The target was a DUF3087 domain-containing protein from Gammaproteobacteria.

Target sequence: MKPKSRKSADGTFYIYKDMGMFRATGFVIGLICIAQLAFSYDKADFDLFAWACVSTLCWHLLFLKSRLSVPANDSVLEFKASSLYRIRAVRYQLKDITSVIATRHPIKKEFFQYHVEFENLARVTLGYSRAHKNVRNIAKELAEHIDKPFVDDIKNFFD

Starting minibinder sequence: DPYNFATFEMEYLKPAIKFLKKFLKYLEKKGSKLSQINAKIVKKIIKMFEDRYKELEELEKYNN

The two are predicted to dock like this:
């Protein structure tokens, strides 16, 4: 899954996770559910509980979103995950961030990661991807937007 | 139990796999050819989700 960045007209910076796997699955499961309702000859064996569970899952998969933002008018790094409602929100103060780092995963070497270092907190990993160029570019863009040093440890492994 | 924004998908994958396995049992009990084709598709989705969950679990386990 490949992260994407965007800067809005008001100056807010966004990083989105690619949710295509969940979207595609929700669509396929939705089609299966419709086909089973429309063309099943044995509706008397219909399991209402299993149907309700899968329908709820289908809705959540189709609308699941994950983003990271740096609002133009607030000095925070905000993580949001939502579907039909807000599921998770976490905020970090930009003043507490010392650097943005792009590096190779220490064990799963085919993966690359980017994270923020804090003065007095444990580091926070923002994402994993096999696309090392994309990870570097996203981390650099974030560092430039929040005016913090960018450390490119991925370059050291390839050059 | 540390939460990582990078792996938030794990909160959804585990219950999704559970619900898909229940749906698979429903499809496998149906006698129609359509239900059996759909059951094969659901099996592949369950495998894909299980592989993704394991991948995220490994990335999170070994990352500092």
């Amino acid at each position: 899954m490949k992260p994407k960045s965007r800067k809005s007209a008001d100056g807010t910076f966004y990083i989105y996770k690619d949710m295509g796997m969940f979207r595609a699955t929700g669509f396929v499961i939705g089609l299966i559910c419709i086909a089973q309702l429309a063309f099943s000859y044995d509706k008397a064996d219909f399991d209402l509980f299993a149907w309700a569970c899968v329908s709820t899952l289908c809705w959540h998969l189709l609308f699941l979103k994950s983003r990271l933002s740096v609002p133009a008018n607030d000095s925070v790094l905000e993580f949001k995950a939502s579907s039909l409602y807000r599921i998770r929100a976490v905020r970090y103060q930009l003043k507490d961030i010392t650097s943005v780092i792009a590096t190779r995963h220490p064990i799963k070497k085919e993966f690359f990661q980017y994270h923020v270092e804090f003065e007095n907190l444990a580091r926070v990993t923002l994402g994993y991807s096999r696309a090392h160029k994309n990870v570097r570019n996203i981390a650099k863009e974030l560092a430039e937007h929040i005016d913090k040093p960018f450390v490119d440890d991925i370059k050291n492994f390839f050059d | 139990d540390p939460y990582n924004f990078a792996t938030f998908e794990m909160e959804y994958l585990k219950p999704a796999i559970k619900f898909l396995k229940k749906f698979l049992k429903y499809l496998e009990k149906k006698g129609s050819k359509l239900s059996q084709i759909n059951a094969k598709i659901v099996k592949k989705i369950i495998k894909m989700f299980e592989d993704r969950y394991k991948e995220l679990e490994e990335l999170e386990k070994y990352n500092n």

All structures and effects on binding described here were predicted by computation, and none was measured.

The first mutant put isoleucine in place of Phe23, whose ring, on the binder's first helix, lay against target Ile32 and Val54. Predicted binding was essentially unchanged, and the starting sequence remained the working design. Isoleucine touched target Cys53 instead, while binder Tyr12 and Lys30 gained contacts that may have offset the loss of the ring.

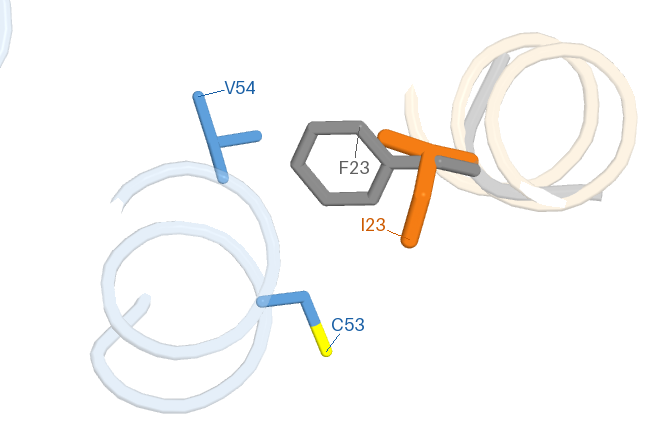
Isoleucine in place of Phe23 near target Cys53 and Val54, with the old binder overlaid on the new pose, the old side chain gray, the new one orange and target residues blue. Dashes in these pictures mark polar contacts in a single prediction; the discussion ignores those that don't recur across predictions.

Alanine was next tried in place of Lys22, a first-helix residue with no lasting target contact. The substitution was predicted to leave binding about the same and was set aside. Alanine also made no steady contact, which probably explained the tolerance, although the binder's N-terminal loop rearranged its contacts along the target strand around Thr125.

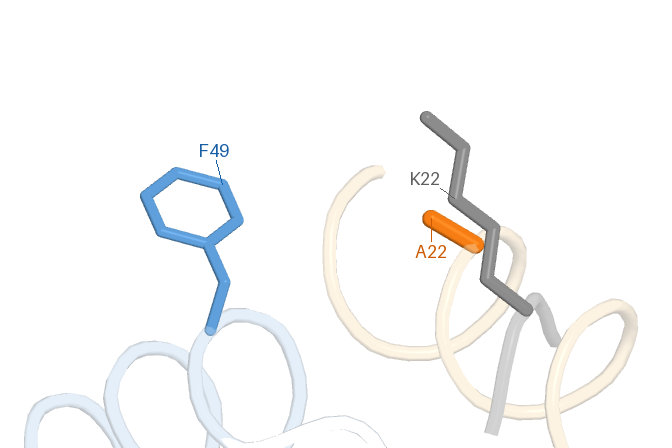
Alanine in place of Lys22, shown with the target's Phe49.

Another mutant carried tyrosine in place of Phe23, adding a hydroxyl to the ring that met target Ile32 and Val54. It was predicted to boost binding and became the working design. Tyrosine rested against target Ala50 and Val54, and binder Asn4 gained a hydrogen bond to the backbone of target Thr125. The ring may have fitted this helical surface better, but the cause was uncertain: the hydroxyl showed no hydrogen bond to the target, and similar loop changes had accompanied alanine at position 22 without benefit.

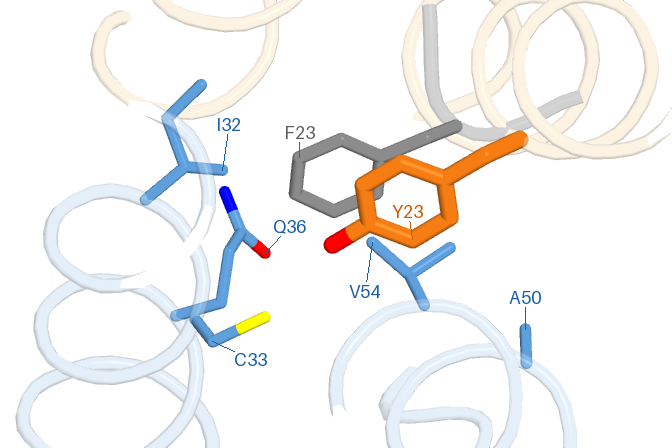
Tyrosine in place of Phe23, among target Ile32, Cys33, Gln36, Ala50 and Val54.

Serine in place of Tyr12 removed a first-helix ring that touched target Phe22, His60, Leu61 and Leu64. The complex was predicted to be about as stable as before, and Tyr12 stayed. Serine still met Leu64 and formed a backbone hydrogen bond with His60. That bond, along with shifted packing by binder Phe8, may have compensated for the smaller side chain.

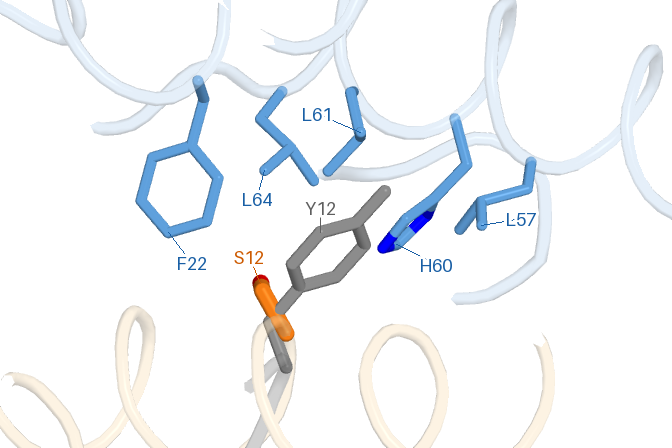
Serine in place of Tyr12, with target Phe22, His60, Leu61 and Leu64.

In the second helix, aspartate went in place of Glu58, which formed a salt bridge with target Lys108. Predicted binding held level, so glutamate was retained. Aspartate preserved the bridge, suggesting that the flexible lysine could reach an acid one methylene group shorter.

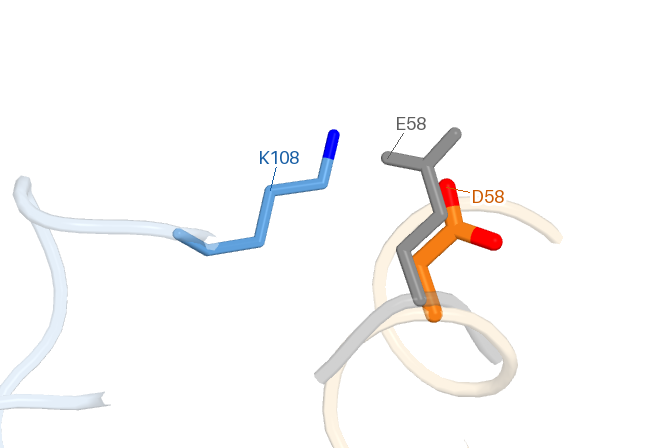
Aspartate in place of Glu58, beside target Lys108.

Tryptophan in place of Met48 enlarged a second-helix side chain that leaned on target Met21. This was predicted neither to stabilize nor to destabilize the complex appreciably, and it was not kept. The indole touched only the same methionine, so its extra surface apparently found nothing more to bury.

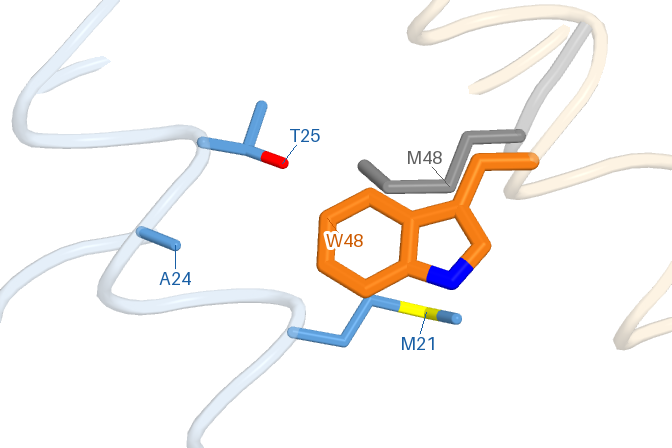
Tryptophan in place of Met48, near target Met21, Ala24 and Thr25.

The next mutant had glutamate in place of Phe8, at the start of the first helix, where the ring contacted target Leu64, Ser66, Phe79, Ala81 and Ile87. The substitution was predicted to stabilize the complex and joined Tyr23 in the working design. Glutamate formed a hydrogen bond with target Ser66 and a salt bridge with target Arg88. Nearby, binder Phe5 gained backbone hydrogen bonds with target Lys17 and Thr125, while binder Asn4 lost its bond to Thr125. Although much of the site was nonpolar, its hydroxyl and positive charge probably made a carboxylate the better partner, and the reseated loop may have helped.

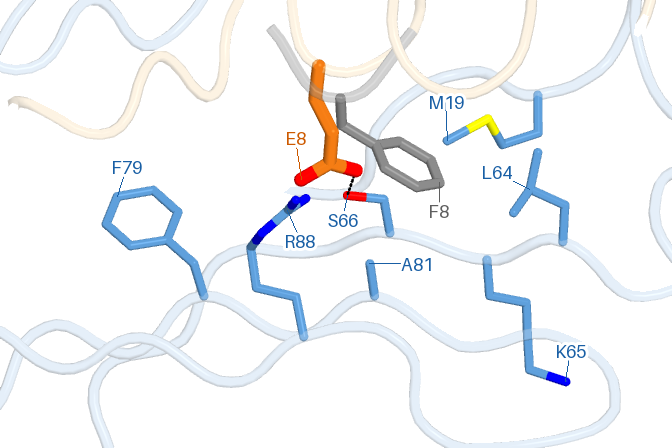
Glutamate in place of Phe8, with target Leu64, Ser66, Phe79, Ala81 and Arg88.

Histidine was then put in place of Pro2, which touched target Ala122 from the N-terminal loop. No real change in binding was predicted, and proline remained. Histidine met the same alanine, implying that this contact did not depend on proline's rigid ring.

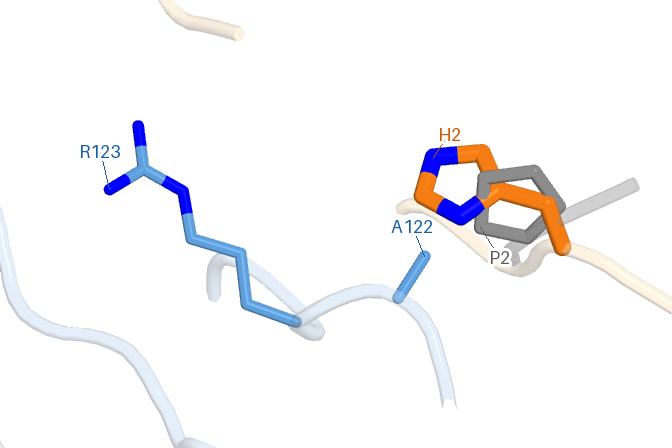
Histidine in place of Pro2, near target Ala122 and Arg123.

Threonine in place of Ser32 added a methyl group in the loop between the helices, where serine had no persistent target partner. The mutant was predicted to bind much as before and was not adopted. Threonine likewise stayed clear of the target, probably too far away to matter.

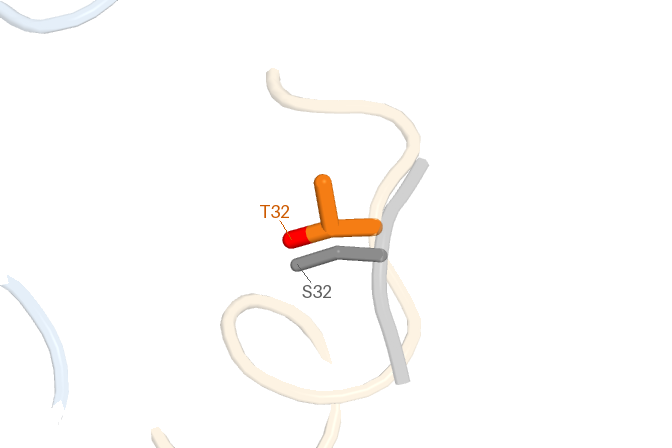
Threonine in place of Ser32, with no target residue near enough to show.

At the binder's C-terminus, tyrosine went in place of Asn64, which also lacked a steady target contact. The predicted stability of the complex hardly moved, and asparagine stayed. The new ring only grazed target Pro106 and Arg123, presumably burying too little surface to contribute.

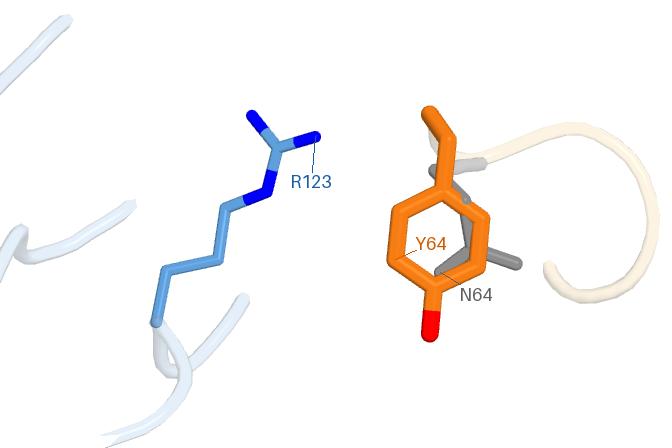
Tyrosine in place of Asn64, near target Arg123.

Lysine in place of Arg52 exchanged one basic residue for another where the second helix met target Met21. Predicted binding was comparable, so the working design kept arginine. Lysine lay against Met21 too, and its similar charge and long aliphatic stem probably made it an adequate substitute. Binder Glu55 lost its salt bridge with target Arg130, while contacts were added near the binder's N-terminus.

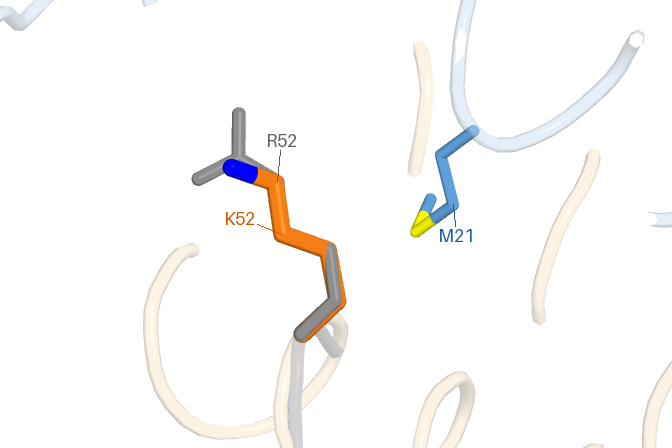
Lysine in place of Arg52, beside target Met21.

Leucine was tried in place of Phe5, an N-terminal loop residue that nestled among target Lys17, Arg67, Leu68, Phe79 and Leu126. The substitution was predicted to diminish binding and was dropped. Leucine retained the backbone hydrogen bonds with target Lys17 and Thr125, but its packing was limited to target Phe79 and Val124, and binder Glu8 traded its salt bridge with target Arg88 for one with Lys17. The smaller, branched side chain seemed unable to fill the space occupied by the flat ring.

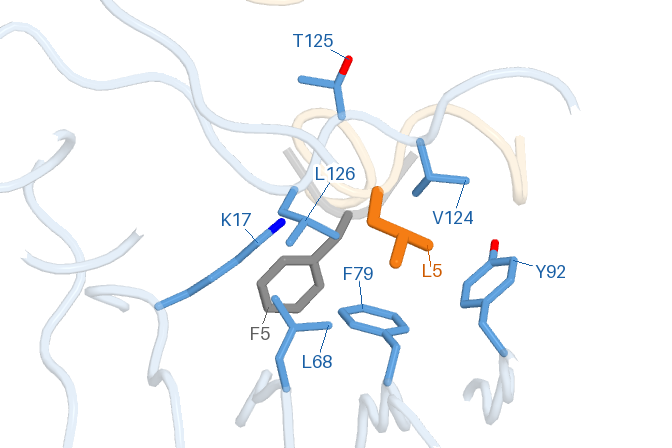
Leucine in place of Phe5, among target Lys17, Leu68, Phe79, Val124, Thr125 and Leu126.

Threonine in place of Glu8 changed the first-helix residue that bonded with target Ser66 and Arg88. This mutant was predicted to destabilize the complex greatly, and glutamate was kept. Threonine touched target Phe79 and Ala81 but made neither polar interaction, and binder Phe5 lost its backbone hydrogen bonds with target Lys17 and Thr125. Those bonds had also been absent with phenylalanine at position 8, suggesting that glutamate helped to position the loop. Threonine supplied neither the carboxylate nor the ring's broad packing surface.

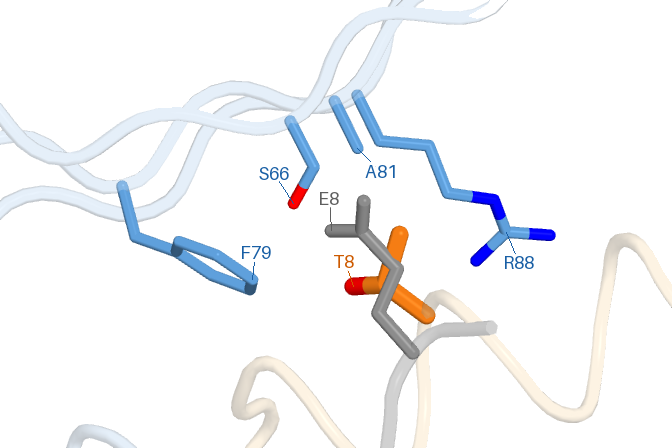
Threonine in place of Glu8, with target Ser66, Phe79, Ala81 and Arg88.

Late in the first helix, glutamine went in place of Leu27, which only brushed target Gln36. The predicted effect on binding was negligible, and leucine remained. Both the new glutamine and binder Tyr23 formed hydrogen bonds with Gln36, but binder Ser35 lost its own. The target amide had apparently changed partners for no net gain.

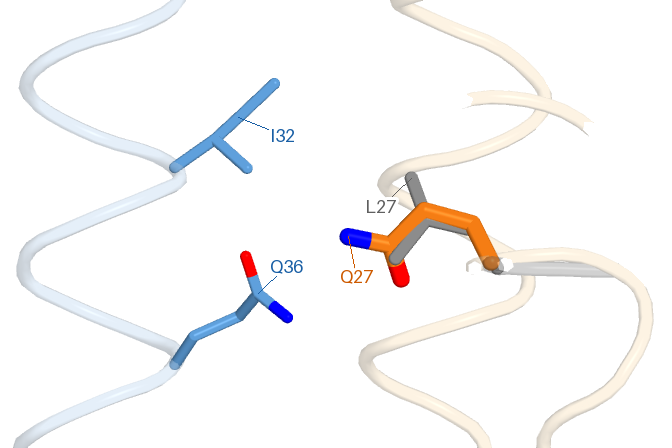
Glutamine in place of Leu27, near target Ile32 and Gln36.

Tyrosine in place of Arg52 brought an aromatic ring to the second-helix position against target Met21. It was predicted to diminish binding and was not carried forward. Tyrosine touched target Met1 as well as Met21, but binder Tyr12 lost contact with target Phe22, and binder Asn63 lost its hydrogen bonds with target Arg123. Since lysine had been tolerated, the position may have preferred a flexible, positively charged residue, though its local contacts did not show why.

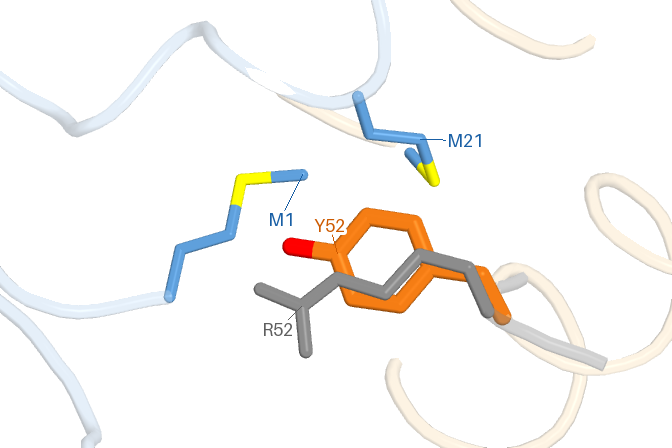
Tyrosine in place of Arg52, with target Met1 and Met21.

Histidine was put in place of the binder's Phe49, which lay against target Met21, Phe22 and Thr25 from the second helix. The complex was predicted to be similarly stable, and phenylalanine stayed. Histidine gave up Phe22, kept the other two contacts and added a hydrogen bond to Thr25, so a polar gain plausibly balanced the lost packing.

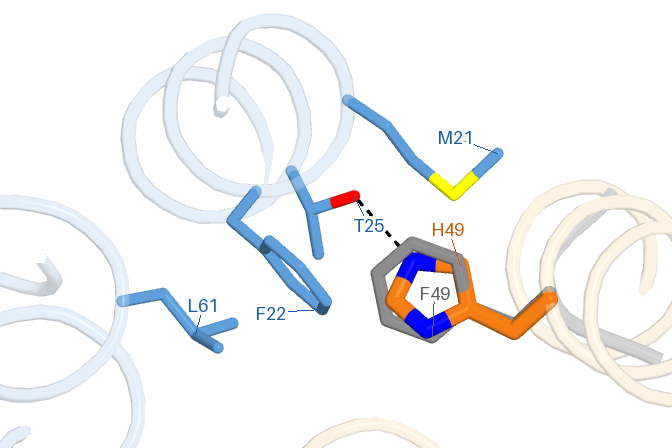
Histidine in place of binder Phe49, near target Met21, Phe22, Thr25 and Leu61.

Phenylalanine in place of Tyr3 removed the hydroxyl from an N-terminal loop residue that touched target Phe79, Arg88 and Tyr92. This was predicted to destabilize the complex, so tyrosine was retained. The ring still met Phe79 and Arg88 but left Tyr92 for target Ala81 and Val90, and binder Phe5 and Ala6 both lost their backbone pairing with target Thr125. The hydroxyl, despite showing no hydrogen bond to the target, may have favored a ring position that kept the loop aligned with the strand.

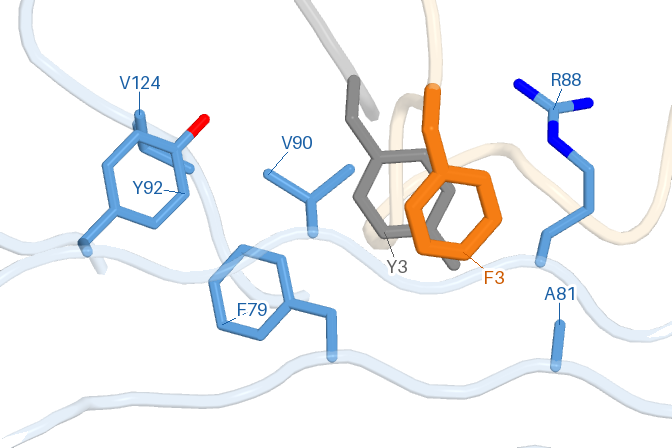
Phenylalanine in place of Tyr3, among target Phe79, Ala81, Arg88, Val90 and Tyr92.

Glutamine in place of Glu58 neutralized the second-helix acid paired with target Lys108. Binding was predicted to stay about the same, and the working design was left unaltered. A hydrogen bond to Lys108 replaced the salt bridge, and binder Phe19 gained contacts with target Cys53, Val54 and Leu57. Taken with the aspartate mutant, this suggested that a polar partner for the lysine sufficed, with or without a charge.

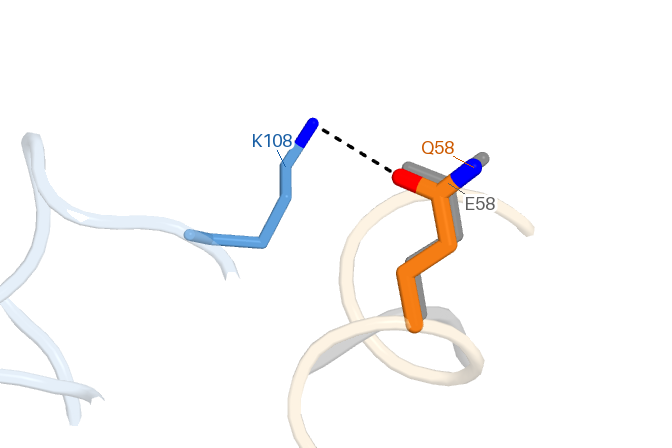
Glutamine in place of Glu58, beside target Lys108.

The best design overall carried glutamate in place of Phe8 and tyrosine in place of Phe23. Together, these substitutions were predicted to boost binding greatly over the starting design, and the interface was modelled with confidence.

Final sequence: DPYNFATEEMEYLKPAIKFLKKYLKYLEKKGSKLSQINAKIVKKIIKMFEDRYKELEELEKYNN

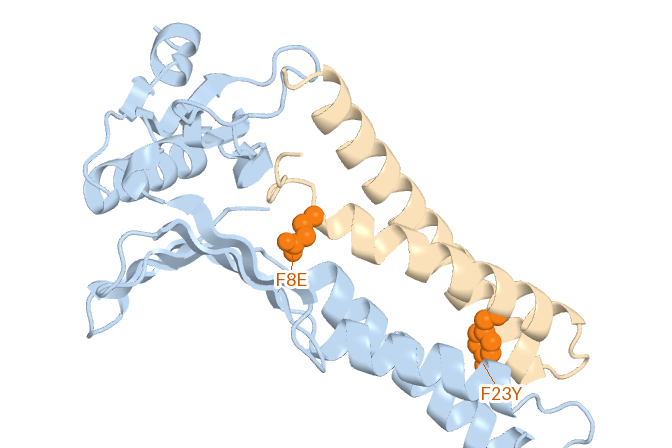
The whole final complex, with the target pale blue, the binder pale orange and the substituted side chains, Glu8 and Tyr23, as orange spheres.

Against this target, the predictions favored above all a binder whose N-terminal segment sat closely against the target's strands. Position 8 did best as glutamate, reaching target Ser66 and Arg88. Position 5 preferred phenylalanine, packed among target Lys17, Arg67, Leu68, Phe79 and Leu126, and position 3 preferred tyrosine, beside target Phe79, Arg88 and Tyr92. With these residues present, the backbones of binder Phe5 and Ala6 paired with that of target Thr125.

Along the binder's helices, the predictions favored tyrosine at position 23, against target Val54, and arginine or lysine at position 52, against target Met21. Other contact positions were more permissive: 12 accepted serine, 27 glutamine, 48 tryptophan, 49 histidine, and 58 either aspartate or glutamine. The substitutions tried at peripheral positions 2, 22, 32 and 64 offered no predicted advantage. The choices to avoid, on these predictions, were leucine at position 5, phenylalanine at 3, tyrosine at 52 and, most of all, short, uncharged threonine at 8.